Interviewer: The target is 5-carboxymethyl-2-hydroxymuconate isomerase from Shewanella.

Target sequence: MPHCVIEYSAPLAELIDIPKLVKETHQGAIDSGLFESKAIKIRAHRCDDFLMGTEPDDNFIHIRLSIMPDRSNEQKTVLLERIYANIVALTSDVNSVTIEILDIDSQHYFKALAPS

Starting minibinder sequence: SLEDKRSKLLKTVLYIIQRVAQGMNSLVVFALERLAKDHGELLKWAIAYLEKEFEGKESVIINAKGRTFNVKKEHYETFARYANEALAKQ

This is the structural model for those sequences.
């Protein structure tokens, strides 16, 4: 259902608590009220090779959240706001923090869940 | 250290004030509710620090970790109102 990928520059692994970033991002998505908590799939990828285009020592976090296309612009705005609010204190020293919400192509989405 | 925590919180607050300037009021309210809950004493300090910086001025320039923030009094005042409301709810 919602799929979230956090990409971050490798030096951040020693500067911020990446597991907490994952948890706070997940909690922000829960706080939006748009999803069941069990449905949110999130992971973080460390980017060893990157170029910021500003200063060579600059770091980034980019959060990409893919959702079903039936959400309004207002709901997407709340989603962005709740995620950012949860991570702002943790990410204050990061040069670039971006969050992107993408509608998936729901006609070409497959899901097979283990039986409960 | 307290000095380090204050510097980090001040930088966070300055980014939030930029969001006030961009008209992102809902985001600002949510962020300040979280800061008031988790970092209330540091937030109180940041309000007091910035209030002194604006005495008799309509704008200030604050450098934080090599970044320059040009802050207008009107945006600080909106931030401070929201921040104090968030603190009062705690």
């Amino acid at each position: 259902m919602p799929h979230c990928v956090i990409e971050y520059s490798a030096p951040l692994a020693e500067l911020i608590d990446i597991p907490k970033l994952v948890k706070e991002t997940h909690q922000g998505a829960i706080d939006s009220g748009l999803f069941e908590s069990k449905a949110i799939k999130i992971r973080a990828h460390r980017c060893d090779d990157f170029l910021m285009g500003t200063e060579p020592d600059d770091n980034f976090i980019h959060i990409r959240l893919s959702i079903m296309p039936d959400r309004s612009n207002e709901q997407k705005t709340v989603l962005l706001e709740r995620i950012y609010a949860n991570i702002v204190a943790l990410t204050s020293d990061v040069n670039s923090v971006t969050i992107e919400i993408l509608d998936i192509d729901s006609q070409h989405y497959f899901k097979a869940l283990a039986p409960s | 250290s307290l000095e380090d925590k204050r510097s980090k919180l001040l930088k966070t607050v300055l980014y939030i004030i930029q969001r006030v300037a961009q008209g992102m009021n809902s985001l600002v309210v949510f962020a300040l509710e979280r800061l008031a809950k988790d970092h209330g004493e540091l937030l109180k300090w940041a309000i007091a620090y910035l209030e002194k910086e604006f005495e008799g001025k309509e704008s200030v320039i604050i450098n934080a970790k090599g970044r320059t923030f040009n802050v207008k009094k009107e945006h600080y005042e909106t931030f401070a109102r929201y921040a104090n409301e968030a603190l009062a709810k705690q």

Designer: All structures and binding changes here are computed predictions, and none has been confirmed by measurement.

Interviewer: The first design changes the binder's asparagine 84 to arginine, in helix 4. What happens?

Designer: Predicted affinity stays about level. Neither version can be placed reliably on the target, so there are no contacts to compare. The starting sequence remains the reference, the design to beat.

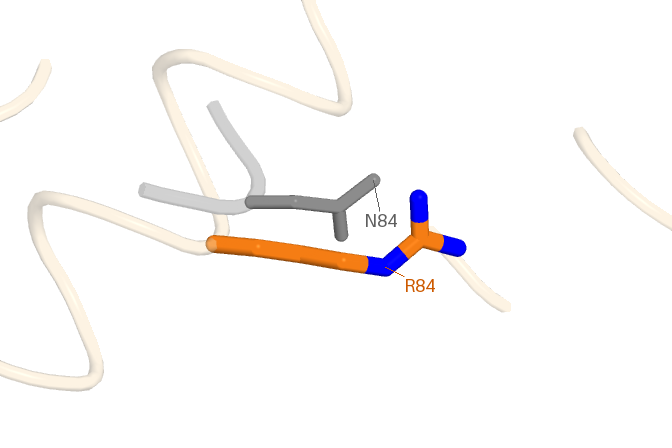
Asparagine 84 to arginine, with the old side chain gray and the new one orange; target residues, blue in close-ups, are too distant to appear. The close-ups each come from a single predicted structure, whose polar contacts are dashed; only those that persist from model to model count as bonds in the text.

Interviewer: What about serine 26 to arginine in helix 2, together with lysine 65 to arginine in a loop?

Designer: Predicted affinity rises sharply, and this becomes the reference. The binder now has a well-defined position, with Arg26 forming salt bridges to the target's Glu74 and Glu81 and lying against the latter. Arg65 pairs with Asp93 in a target loop. Long, positive side chains plausibly suit these two acidic spots, though the mutations come together and neither can take the credit alone.

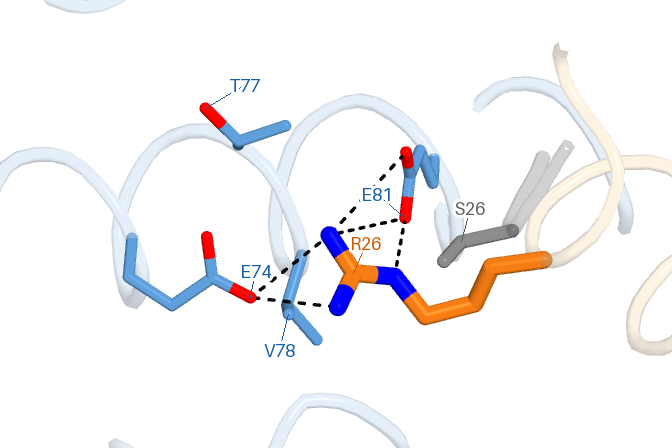
Serine 26 to arginine, with target residues Glu74, Thr77, Val78 and Glu81.

Interviewer: How does lysine do in helix 2, if the mutation is arginine 34 to lysine?

Designer: Predicted affinity rises, so Lys34 joins the reference. Both residues form a salt bridge with the target's Glu24 and rest against its Asn86, but lysine gives up a hydrogen bond to Asn86. Elsewhere, binder Leu27 gains packing with target Ala85 and binder Arg65 with target Asp93, while Arg26 loses its packing with target Glu81. The smaller charged group may let the binder settle better.

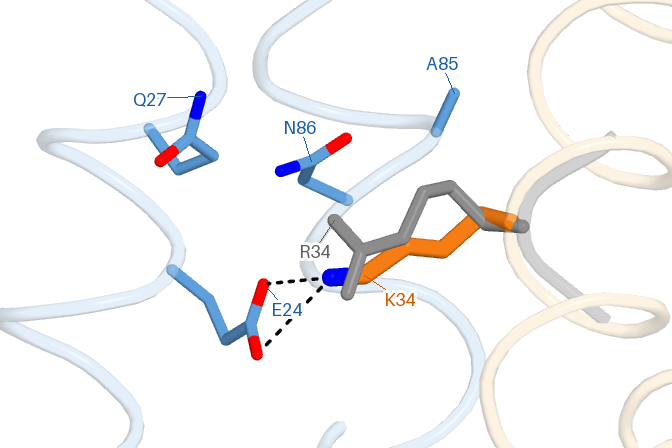
Arginine 34 to lysine, with target residues Glu24, Gln27, Ala85 and Asn86.

Interviewer: And threonine 12 to leucine, in helix 1?

Designer: That brings a large fall in predicted affinity. Thr12 nestles against the target's Val88 and Ala89 and hydrogen-bonds to its Ser92. Leucine keeps the nonpolar contacts but has no hydroxyl for that bond. The binder's Arg65 also loses target Asp93, and its Leu27 leaves target Ala85, suggesting that the extra bulk shifts the interface. Thr12 stays.

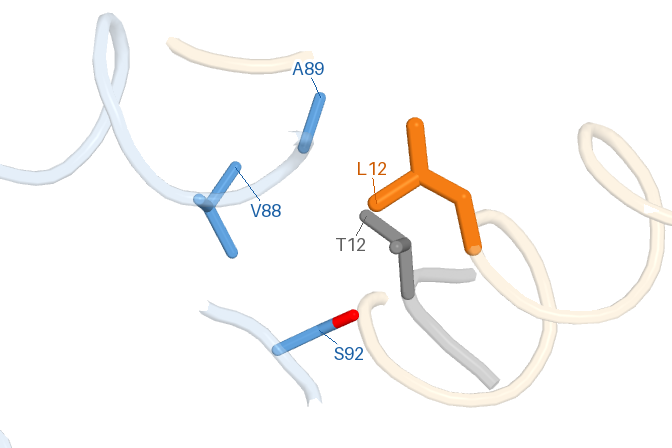
Threonine 12 to leucine, with target residues Val88, Ala89 and Ser92.

Interviewer: What comes of changing the loop's arginine 65 to tyrosine?

Designer: Predicted affinity falls steeply. Tyrosine still lies against the target's Asp93, but a neutral ring cannot replace arginine's salt bridge. Binder Leu27 also loses touch with target Ala85. Charge seems to matter here beyond simple contact, and the reference keeps Arg65.

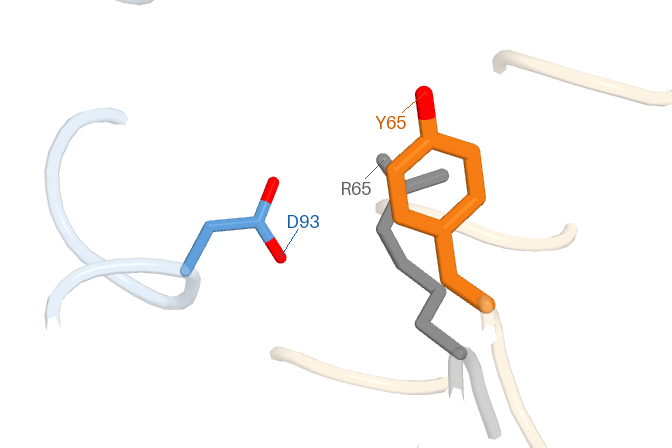
Arginine 65 to tyrosine, beside the target's Asp93.

Interviewer: Another design takes alanine 31 to lysine, in helix 2. How does it fare?

Designer: Predicted affinity falls far below the reference. Ala31 sits against the target's Ala85, whereas the lysine variant has no reliable placement. Two alanines let helices approach closely, so I infer that a long, charged side chain has too little room. Ala31 is retained.

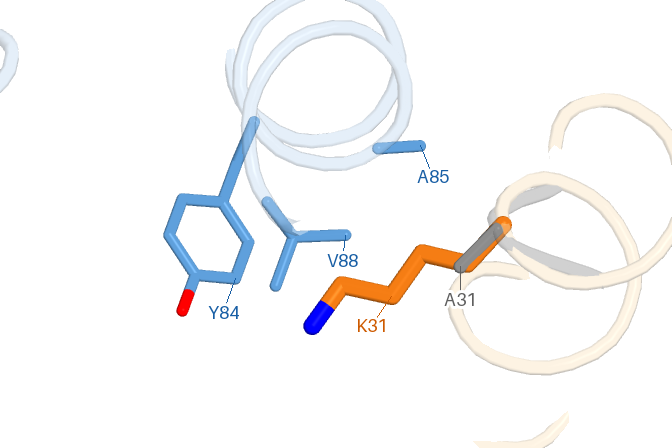
Alanine 31 to lysine, laid onto the earlier design's pose, with target residues Tyr84, Ala85 and Val88.

Interviewer: Suppose threonine 12 to isoleucine is combined with phenylalanine 30 to serine, in helix 2?

Designer: Predicted affinity falls heavily, and neither is kept. In the reference, Phe30 lies across the target's Glu81 and Arg82, while Thr12 bonds to target Ser92. The variant removes both the ring at 30 and the hydroxyl at 12, and its position on the target becomes uncertain. Either loss, or both, could be responsible.

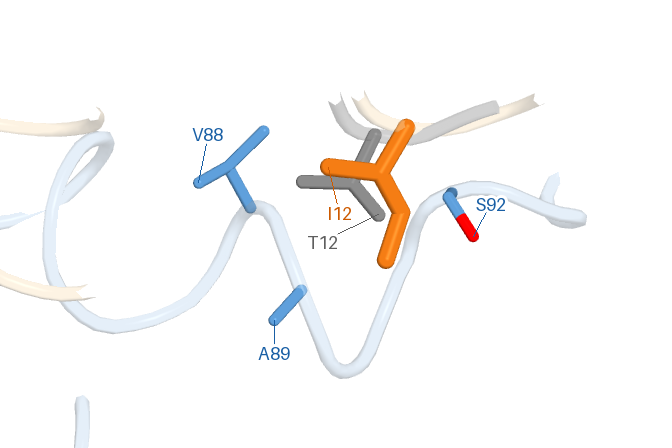
Threonine 12 to isoleucine, with target residues Val88, Ala89 and Ser92.

Interviewer: What about lysine 34 to isoleucine with histidine 39 to valine, in a loop?

Designer: The fall in predicted affinity is large, so the reference stands. Ile34 touches the target's Ala85 and Asn86 but cannot make lysine's salt bridge to its Glu24. His39 only grazes target Ala89, and Val39 has no lasting contact. The missing charge pair looks the likelier cause, although this design cannot separate the two mutations.

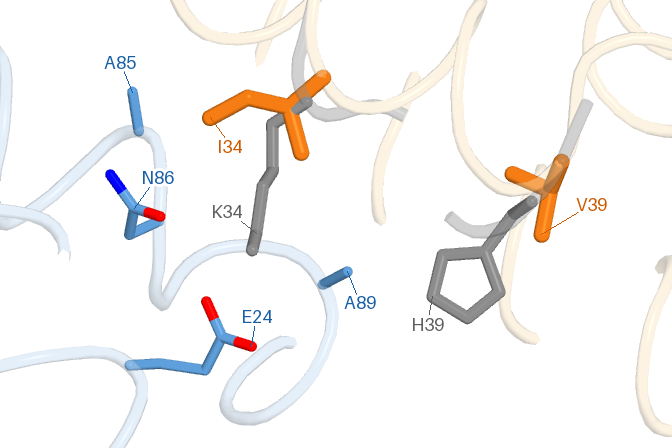
Lysine 34 to isoleucine and histidine 39 to valine, with target residues Glu24, Ala85, Asn86 and Ala89.

Interviewer: Back in helix 1, what does lysine 11 to tyrosine do?

Designer: Predicted affinity falls. Lys11 rests on the target's Ser92, hydrogen-bonds to that residue's backbone and forms a salt bridge with neighboring Asp93. Tyrosine touches both residues but makes neither polar interaction, and binder Arg65 loses its packing against Asp93. This target loop appears to prefer a flexible, positive partner, and Lys11 stays.

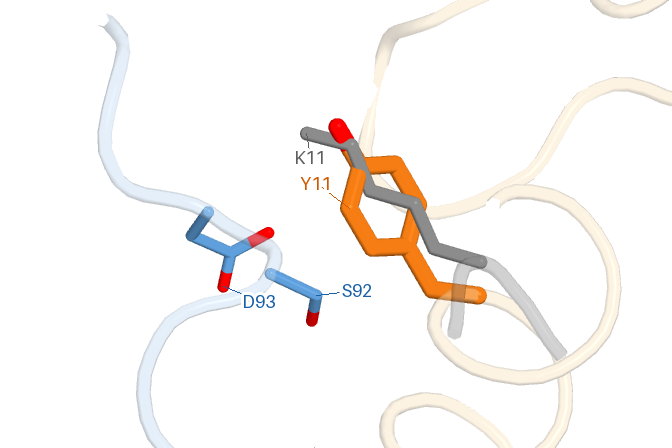
Lysine 11 to tyrosine, with target residues Ser92 and Asp93.

Interviewer: And tyrosine 15 to arginine, also in helix 1, paired with phenylalanine 30 to isoleucine?

Designer: With that pair, predicted affinity falls, and neither carries forward. Where Tyr15 leans on the target's Ser92, Arg15 hydrogen-bonds to its backbone. Ile30 keeps contact with target Arg82 but trades Glu81 for Ala85, which binder Leu27 no longer touches. The new bond may not repay the altered packing, but the effect of each mutation is unresolved.

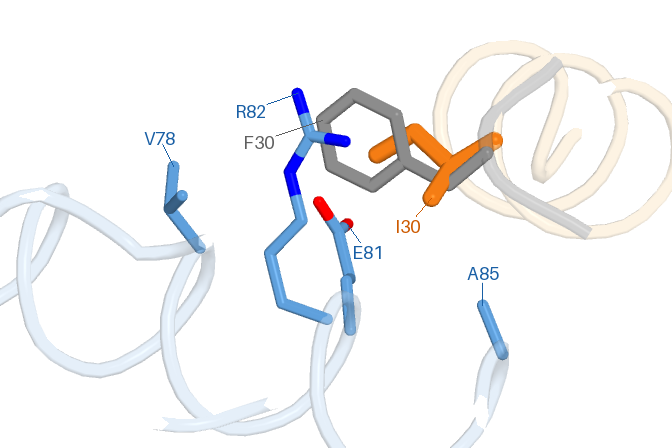
Phenylalanine 30 to isoleucine, with target residues Val78, Glu81, Arg82 and Ala85.

Interviewer: How does arginine 26 to tyrosine compare with the reference?

Designer: Predicted affinity falls a long way. The salt bridges to the target's Glu74 and Glu81 disappear, leaving the ring against its Thr77, and binder Leu27 slips off target Ala85. Since this mutation comes alone, it supports the idea that the acidic patch needs a positive partner. Arg26 remains.

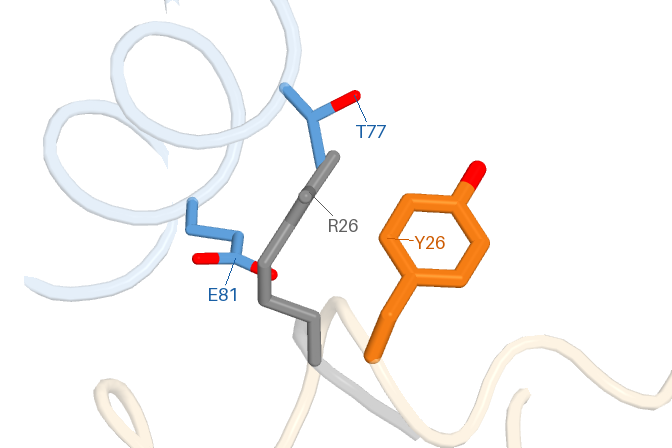
Arginine 26 to tyrosine, with the old binder laid onto the new pose, near target residues Thr77 and Glu81.

Interviewer: What if alanine 31 to lysine comes with lysine 34 to alanine?

Designer: Predicted affinity falls sharply, and the reference is unchanged. In effect, the lysine moves about one helical turn, and no dependable binding arrangement emerges. The design gives up both the small residue facing target Ala85 and the charge paired with target Glu24. Lys31 alone already causes a large predicted fall, and removing the nearby lysine does not rescue it.

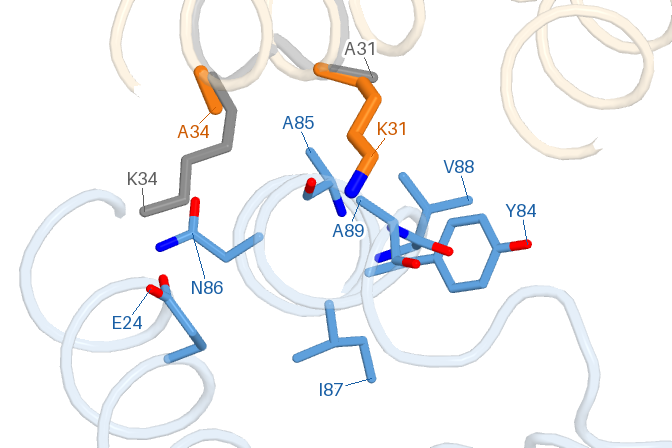
Alanine 31 to lysine and lysine 34 to alanine, laid onto the earlier design's pose, with target residues including Glu24, Ala85 and Asn86.

Interviewer: What is the result of phenylalanine 30 to aspartate?

Designer: A steep fall in predicted affinity, so Phe30 stays. Its ring covers the target's Glu81 and Arg82, probably along their hydrocarbon stems, while the aspartate variant cannot be placed with confidence. Aspartate might look like a partner for Arg82, but it offers little packing surface and could be repelled by Glu81.

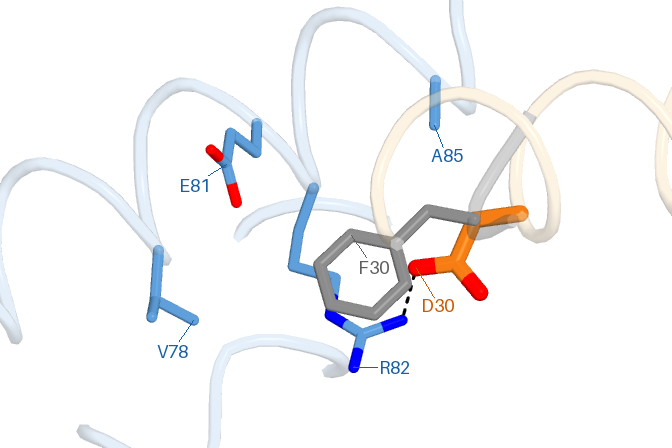
Phenylalanine 30 to aspartate, with target residues Val78, Glu81, Arg82 and Ala85.

Interviewer: And tyrosine 15 to isoleucine?

Designer: Predicted affinity rises greatly, making this the new reference. Both side chains rest against the target's Ser92, and binder Arg26 regains its packing with target Glu81. That packing also returns in several poorer designs, so the contacts do not explain the gain. A compact, nonpolar side chain may simply fit here better than a large ring.

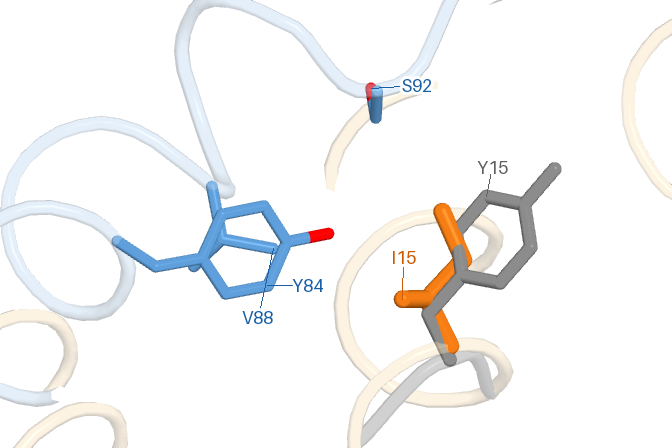
Tyrosine 15 to isoleucine, with target residues Tyr84, Val88 and Ser92.

Interviewer: What happens with threonine 12 to serine?

Designer: Here predicted affinity falls, and Thr12 is kept. Serine retains a hydroxyl but only brushes the target's Val88, Ala89 and Ser92, without threonine's packing or hydrogen bond. Taken with the leucine design, this suggests that threonine's methyl and hydroxyl work together, one filling space and helping to position the other.

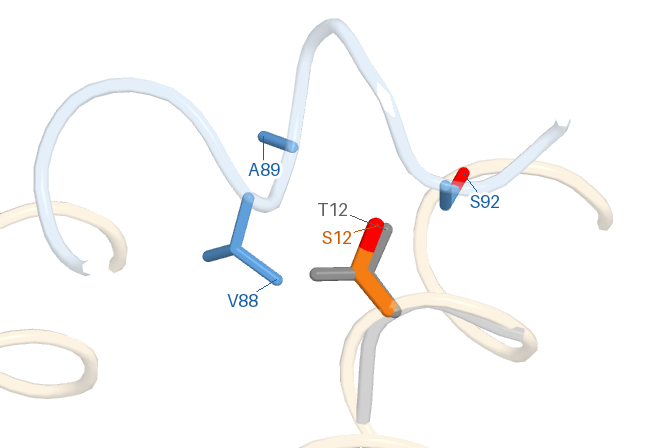
Threonine 12 to serine, with target residues Val88, Ala89 and Ser92.

Interviewer: How about phenylalanine 54 to leucine, in helix 3?

Designer: Predicted affinity is essentially unchanged. Neither side chain makes sustained contact with the target, which is consistent with this nonpolar swap mattering little. The reference keeps Phe54.

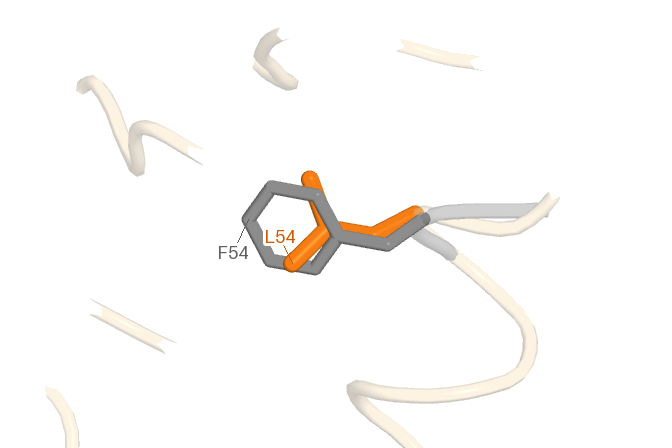
Phenylalanine 54 to leucine, with no target residue near enough to be drawn.

Interviewer: Which design comes out best overall?

Designer: The one combining serine 26 to arginine, lysine 65 to arginine, arginine 34 to lysine and tyrosine 15 to isoleucine. Its predicted affinity is far above that of the start, and its interface is modelled with confidence.

Its sequence is: SLEDKRSKLLKTVLIIIQRVAQGMNRLVVFALEKLAKDHGELLKWAIAYLEKEFEGKESVIINARGRTFNVKKEHYETFARYANEALAKQ

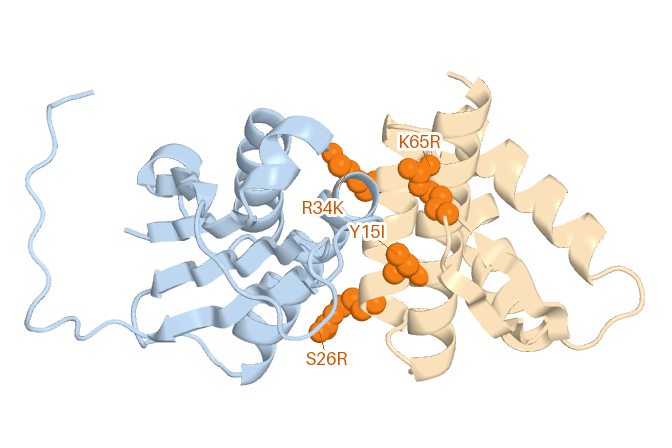
The whole final complex, with the target pale blue, the binder pale orange and side chains that differ from the start as orange spheres.

Interviewer: So what does this target want from a binder?

Designer: The predictions favor positive side chains at three acidic sites. The binder's Arg26 meets target Glu74 and Glu81, its Lys11 and Arg65 meet target Asp93, and its Lys34, preferred over arginine, meets target Glu24.

Between those sites, they favor a close fit along the target's helix and adjoining loop. That means threonine at binder position 12 for both packing and hydrogen bonding, isoleucine at 15, an aromatic ring at 30 and a small residue at 31. Binder Leu27 also lies against target Glu81, Tyr84 and Ala85, binder Glu33 pairs with target Arg82, and binder Asp38 sits near the like-charged target Glu24, though no mutation tests those three positions.

The predictions argue against replacing the salt-bridging residues with neutral ones, putting a long, charged side chain at 31 or an acid at 30, and exchanging Thr12 for something bulkier or smaller.